# Tuning a nanobody against barstar

The target is barstar, an inhibitor of the ribonuclease barnase, and the binder is a nanobody of 118 residues.

Target sequence: MTATYVIEGREVTSLERFWRVIGEAVNGPGGYFGSNLDAFADCLRGGYGTPEDADFVIVWRDHEASRRALGHAETVRQLESRRDRAHPANRAAVQAELDRAAAGRGPTVFDWLVEIIESEAPGRLRLE

Starting design: QVQLVESGGGLVQAGGSLRLSCAASRSLFRLYVMGWYRQAPGKQRELVADINRDGETNYADSVKGRFTIARDNAKNTAYLQMNSLKPEDTAVYYCNALGVLFDTSNLWGQGTQVTVSS

Predicted complex (target, then binder):
């Protein structure tokens, strides 16, 4: 039987909120399914509550609400934090991506989440 | 975790060409800004070229017109084509993968030596 995990897109108001929403969707109230993008990618590979045979689907309801909340403004917020921690040799590259996001261009946090799911769990995402 | 393995370095005469490769061991390669840096003895590590996920490139002034960075997302590999090499290009060349939204975002290869003799 295919496991179905539902993300209520209207609850995803920031990246920090996404961690709570996905953790609850997969592992129930108070559940964990990653607390940063690295950990989320690891969780999708298996061993953290999804079926051993990877027979699951993630249904992202009202995903357009999530897309708006996780848009370029949220992406700027996240990149500013990473810029502050970036290795000096990489700071210009982080700044370039931040400048794109501030101009309303380039990939958003939403795009990153979708790409990670599609890469680590191909065929398992439905956007509704 | 992504591991980076550089290859293609070596000894070449001035005016010659080399192609460096940087192979990444994992999926999600296409989310990274891939870059090449170099460090000559007694100098600071400097950016040579980078290429973002959308294919936009940036080059150090000293290599513009001579070096070309490219990526092949199907092979999880970034390339640096180095033409018209000069003795001042002599350095250890390092591949870098920068996942700008990942917390463990700054990954470096072990380096490959490029030596350009006159």
């Amino acid at each position: 039987m295919t496991a179905t995990y539902v993300i209520e897109g209207r609850e995803v108001t920031s990246l920090e909120r996404f961690w709570r929403v996905i953790g609850e969707a997969v592992n129930g109230p108070g559940g964990y399914f990653g607390s940063n993008l690295d950990a989320f990618a690891d969780c999708l590979r298996g061993g953290y509550g999804t079926p051993e045979d990877a027979d699951f689907v993630i249904v992202w309801r009202d995903h357009e609400a999530s897309r708006r909340a996780l848009g370029h403004a949220e992406t700027v917020r996240q990149l500013e934090s990473r810029r502050d921690r970036a290795h000096p040799a990489n700071r210009a590259a982080v700044q370039a991506e931040l400048d794109r996001a501030a101009a309303g261009r380039g990939p958003t946090v939403f795009d990153w989440l979708v790409e990670i799911i599609e890469s680590e769990a191909p065929g398992r995402l439905r956007l509704e | 975790q992504v591991q980076l393995v550089e290859s293609g370095g070596g000894l070449v005469q001035a005016g010659g060409s080399l192609r460096l490769s940087c192979a990444a061991s994992r999926s999600l390669f296409r989310l990274y800004v891939m870059g090449w840096y170099r460090q000559a003895p007694g100098k600071q590590r400097e950016l040579v070229a980078d290429i973002n996920r959308d294919g936009e490139t940036n080059y150090a002034d000293s290599v513009k017109g001579r070096f070309t960075i490219a990526r092949d997302n199907a092979k999880n590999t970034a390339y640096l084509q180095m033409n018209s090499l000069k003795p001042e290009d002599t350095a250890v060349y390092y591949c870098n993968a920068l996942g700008v939204l990942f917390d463990t975002s700054n990954l470096w290869g072990q380096g490959t030596q490029v030596t350009v003799s006159s």

Residues are numbered sequentially along each chain, not by an antibody scheme. Every structure and effect described here is computed rather than measured.

The starting design sits against a mostly helical surface. Its CDR3 lays Val100, Leu101 and Phe102 on a patch that includes the target's Leu37, Leu79, Trp112 and Ile116. Alongside, Leu28 and Leu31 of CDR1 share the target's Ile116, while CDR2 reaches toward the target's Glu97 and Arg100. Each step mutates the running best and is compared with it.

## Step 1: V33I

Val33 in the binder's CDR1 rests against the target's Glu97. Judge the V33I variant: does predicted binding drop?

Result: No, it climbs, and V33I joins the running best. Isoleucine still rests on Glu97, perhaps filling the space better with its extra carbon. Elsewhere, the binder's Arg53 gains a salt bridge to the target's Glu115, and its Leu98 leaves the target's Ala93.

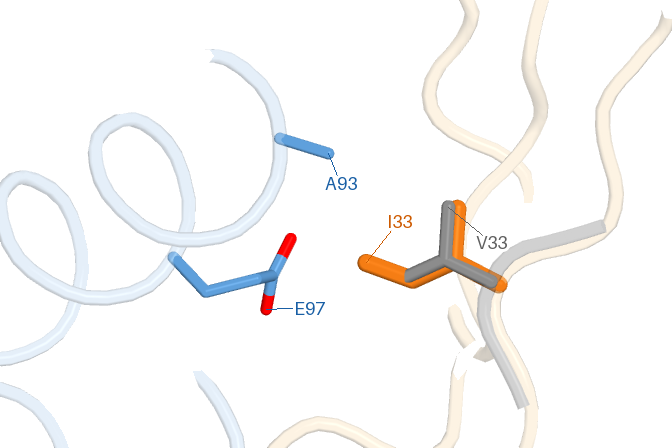
V33I beside the target's Ala93 and Glu97, with the old side chain gray, the new one orange and target residues blue. Only one of the repeated predictions is pictured each time, with dashes for its possible hydrogen bonds; some don't hold up in repeat predictions, and the text doesn't count them.

## Step 2: D54E

In the running best, Asp54 of CDR2 only grazes the target's Gly106 and Pro107. With D54E, is modelled binding tightened or loosened?

Result: Seemingly neither, so aspartate stays. The longer glutamate lies against Pro107 but also approaches the target's Glu97, and repulsion may cancel the added contact.

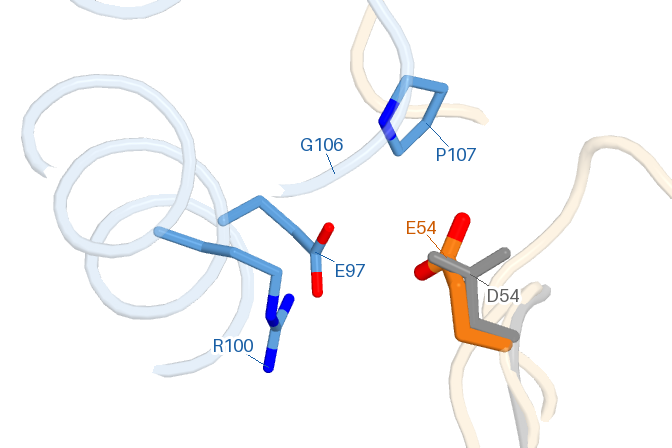
D54E with the target's Glu97, Arg100, Gly106 and Pro107.

## Step 3: R53S

Arg53 of CDR2 leans on the target's Pro107 and pairs with its Glu115. Is predicted complex formation favored or disfavored by R53S?

Result: Neither, and the mutation is set aside. Serine hydrogen-bonds to the target's Arg100, while the binder's Glu56 loses its salt bridge to that residue. These and other shifts appear to balance.

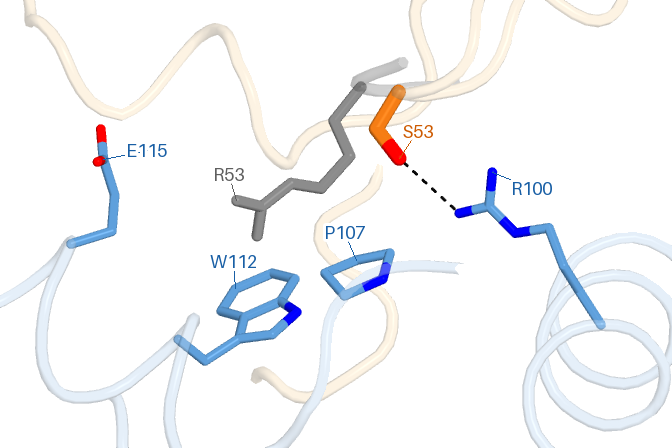
R53S with the target's Arg100, Pro107, Trp112 and Glu115.

## Step 4: V100K

Val100 of CDR3 nestles among the target's Leu79, Val94, Glu97 and Trp112. Does V100K lower the expected binding?

Result: Yes, sharply, and valine stays. The variant cannot be placed on the target with confidence. Although Glu97 offers an opposite charge, these largely nonpolar surroundings probably cannot accommodate a long, charged side chain.

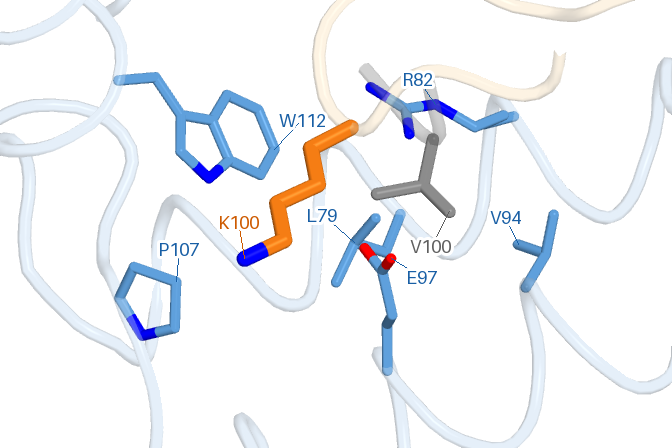
V100K with the target's Leu79, Arg82, Val94, Glu97, Pro107 and Trp112.

## Step 5: N96F

Asn96 of CDR3 hydrogen-bonds to the target's Asn90. Does N96F tighten or loosen the modelled binding?

Result: It loosens it, so asparagine stays. Phenylalanine finds no lasting contact with the target. Its ring cannot replace the amide's hydrogen bond, which likely explains the loss.

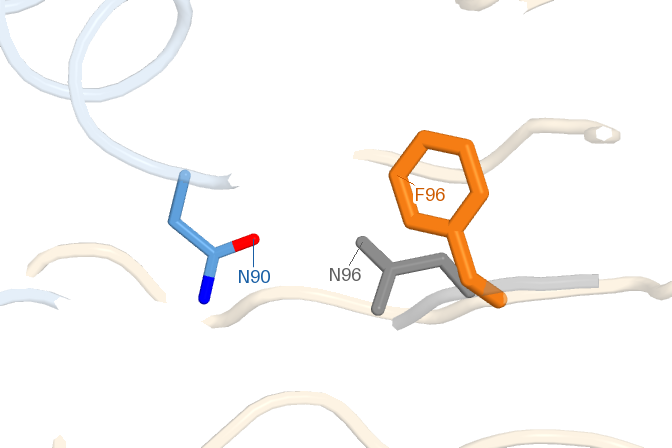
N96F with the target's Asn90.

## Step 6: D54S/L98F

The binder's Asp54 brushes the target's Gly106 and Pro107, and Leu98 of CDR3 touches the target's Asn90. Is complex formation predicted to be favored or disfavored by D54S/L98F?

Result: Strongly disfavored, and neither mutation is kept. Phe98 extends its contacts to the target's Ala93 and Val94, but Ser54 has no stable partner, and the binder's Asn52 and Arg53 lose their bonds to the target's Glu97 and Glu115. The blame cannot be divided, but more contact at one position evidently need not improve the whole.

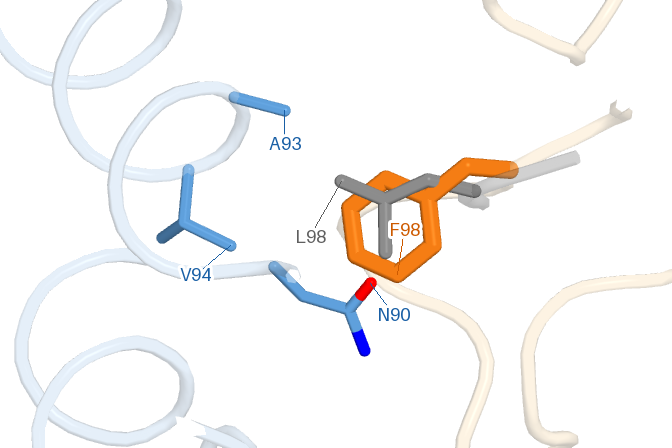
L98F with the target's Asn90, Ala93 and Val94.

## Step 7: N52S

Asn52 of CDR2 hydrogen-bonds to the target's Glu97. Judge the N52S variant: does computed binding drop?

Result: Yes, it drops, and asparagine stays. Serine only skims the target's Glu97 and Arg100, probably being too short to preserve the bond.

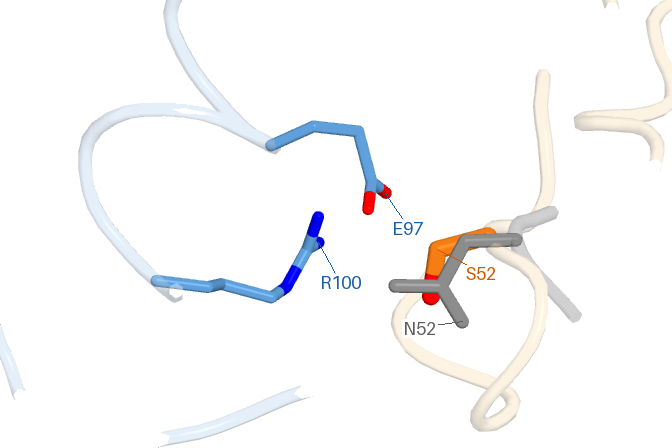
N52S with the target's Glu97 and Arg100.

## Step 8: D54G

The binder's Asp54 lies lightly against the target's Gly106 and Pro107. With D54G, is predicted binding tightened or loosened?

Result: Loosened, by the look of it, so the running best stands. Glycine makes no consistent contact, but so small a change in contacts hardly explains the loss. Since glutamate is tolerated, a negative charge near the target's Arg100 may matter, or glycine may make the loop too flexible.

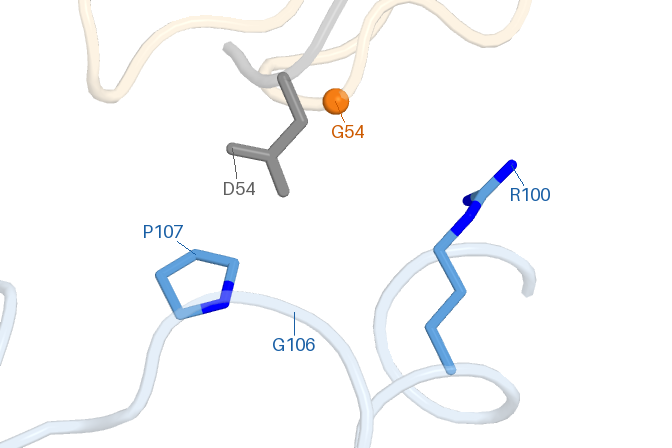
D54G with the target's Arg100, Gly106 and Pro107.

## Step 9: G99S/T104Y

In CDR3, Gly99 just reaches the target's Trp112, while Thr104 hydrogen-bonds to the target's Asp38 through both backbone and side chain. Is the modelled complex favored or disfavored by G99S/T104Y?

Result: Heavily disfavored, and both mutations are dropped. Ser99 has no steady contact, Tyr104 loses both bonds, and contacts in CDR1 and CDR2 slip too. Either replacing a flexible glycine or adding a bulky ring could disturb the loop.

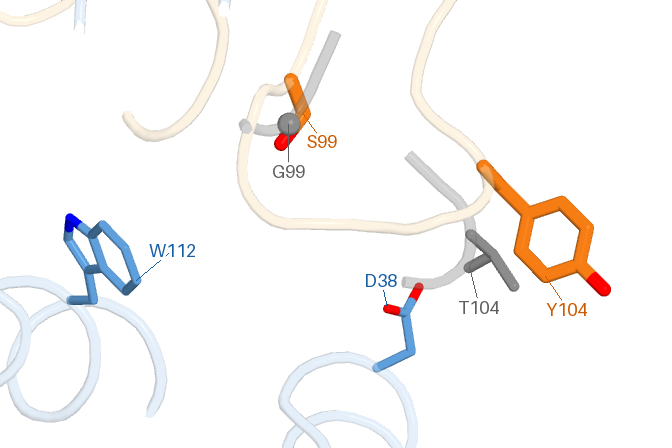
G99S/T104Y with the target's Asp38 and Trp112.

## Step 10: L31I/F102W

Leu31 of CDR1 touches the target's Trp112, Glu115 and Ile116. Phe102 of CDR3 sits against the target's Leu37, Asp38, Trp112 and Ile116. Does predicted binding drop with L31I/F102W?

Result: Yes, steeply, so the original pair stays. Ile31 loses Ile116, and Trp102 loses Trp112 despite gaining a backbone hydrogen bond to the target's Arg82. Both remain hydrophobic, suggesting that shape matters here, though either could be responsible.

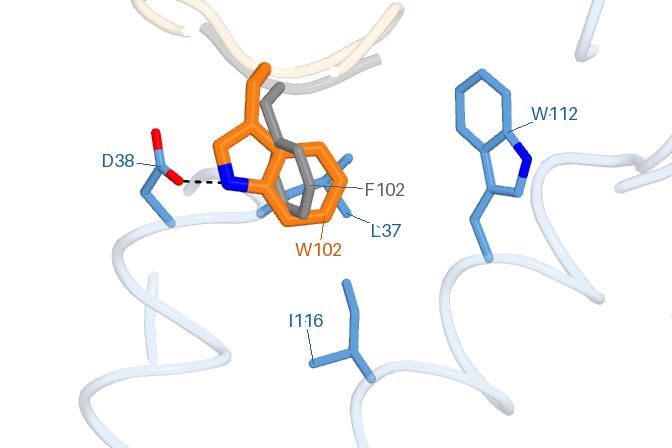
F102W with the target's Leu37, Asp38, Trp112 and Ile116.

## Step 11: T104N

The binder's Thr104 holds the target's Asp38 by backbone and side-chain hydrogen bonds. With T104N, is expected binding tightened or loosened?

Result: Seemingly neither, and threonine stays. Asparagine keeps only the backbone bond, suggesting that the side-chain bond is dispensable.

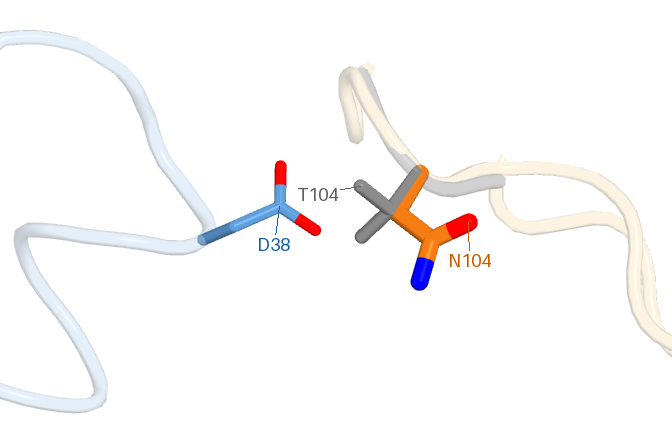
T104N with the target's Asp38.

## Step 12: N106S

Asn106 of CDR3 hydrogen-bonds to the target's Asn90. Is predicted complex formation favored or disfavored by N106S?

Result: Favored, and N106S enters the running best. Serine keeps the bond with a smaller side chain, while the binder's Asp103 gains a salt bridge to the target's Arg85 and a couple of other CDR3 contacts lapse. The loop may settle more comfortably, though the contacts give no clear explanation.

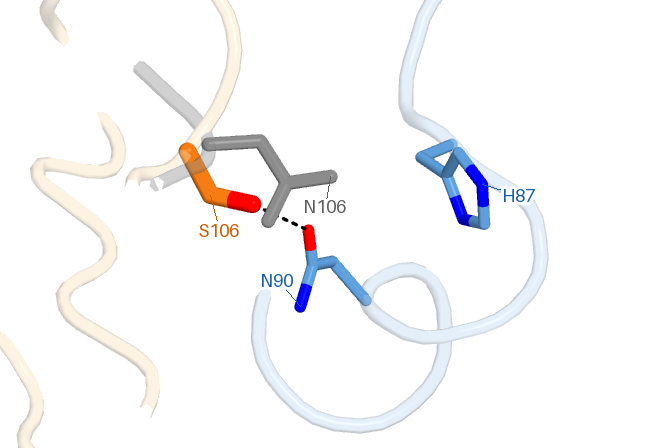
N106S with the target's His87 and Asn90.

## Step 13: L31K

The binder's Leu31 now rests on the target's Trp112 and Glu115. Judge the L31K variant: does modelled binding drop?

Result: Yes, severely, and leucine stays. No reliable binding arrangement emerges. As at binder position 100, a nearby glutamate apparently cannot compensate for putting a charge into a nonpolar contact.

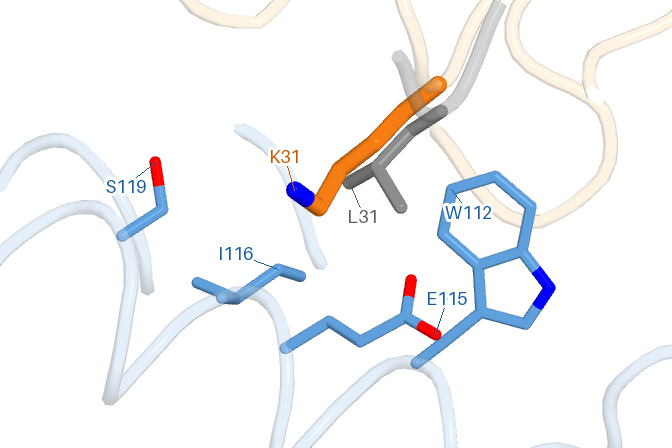
L31K with the target's Trp112, Glu115, Ile116 and Ser119.

## Step 14: R53S/D103Y

The binder's Arg53 touches the target's Pro107. Asp103 of CDR3 forms salt bridges with the target's Arg82 and Arg85 and a backbone hydrogen bond to its Asp38. With R53S/D103Y, is predicted binding tightened or loosened?

Result: Tightened, and both mutations are carried forward. Ser53 makes only faint contact. Tyr103 gives up the salt bridges, keeps the backbone bond and lies against the target's Asn36; it also removes a negative charge near Asp38. The earlier neutrality of R53S hints that tyrosine drives the gain, but D103Y is not tested alone.

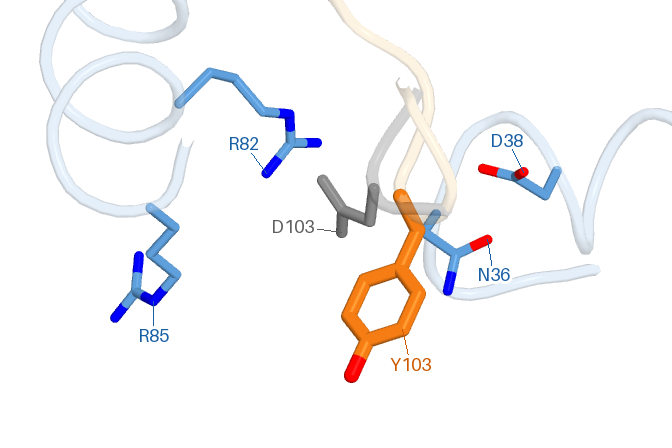
D103Y with the target's Asn36, Asp38, Arg82 and Arg85.

## Step 15: F102I

The binder's Phe102 spans the target's Leu37, Asp38, Trp112 and Ile116. Is the computed complex favored or disfavored by F102I?

Result: Greatly disfavored, so phenylalanine stays. Isoleucine reaches only Leu37 and Ile116, and the binder's Tyr103 and Thr104 lose their backbone bonds to Asp38. The ring probably both fills this site and positions the neighboring backbone.

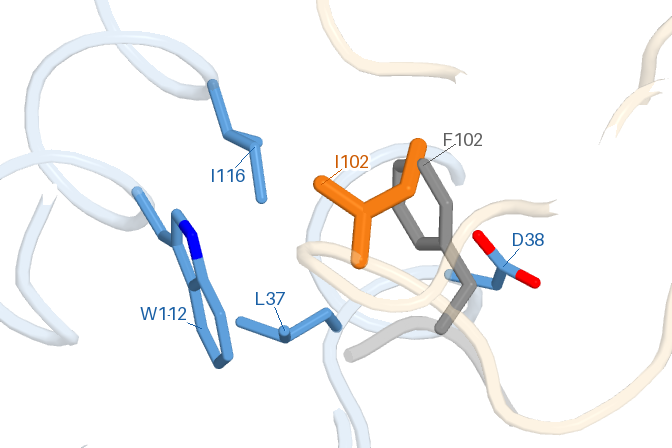
F102I with the target's Leu37, Asp38, Trp112 and Ile116.

## The final design

The overall best carries V33I/R53S/D103Y/N106S. It is predicted to bind far better than the starting design, with a confidently modelled interface.

Final sequence: QVQLVESGGGLVQAGGSLRLSCAASRSLFRLYIMGWYRQAPGKQRELVADINSDGETNYADSVKGRFTIARDNAKNTAYLQMNSLKPEDTAVYYCNALGVLFYTSSLWGQGTQVTVSS

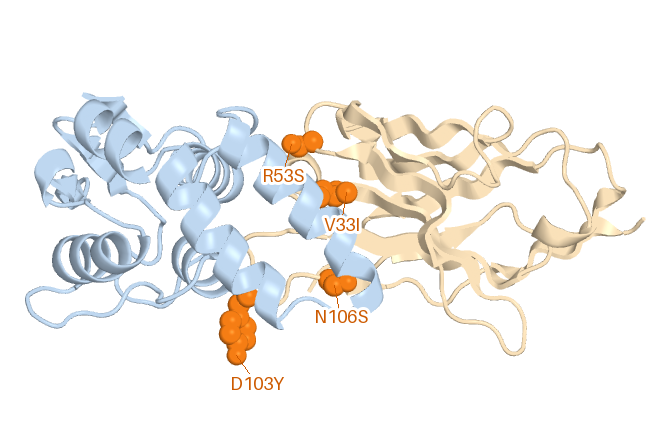
The final complex, with the target pale blue, the binder pale orange and the side chains that differ from the start as orange spheres.

## What barstar wants from a binder

The predictions favor a well-fitted hydrophobic center: the binder's Leu31, Val100, Leu101 and Phe102 covering the target's Leu37, Leu79, Trp112 and Ile116, although Leu101 is untested. They disfavor lysine at binder positions 31 and 100, and isoleucine at 102.

Around that center, they favor polar side chains of suitable reach: Asn52 for the target's Glu97, and Asn96 and Ser106 for its Asn90. Binder position 33 prefers isoleucine to valine, and 54 does best with an acid. Backbone bonds from binder positions 103 and 104 to the target's Asp38 appear worth preserving, while the salt bridges of Arg53 and Asp103 seem expendable. Avoid shortening Asn52, replacing Asn96 with a nonpolar ring or reducing Asp54 to glycine, and treat added bulk with caution, since all three double mutants that enlarge position 98, 102 or 104 are predicted to bind much worse.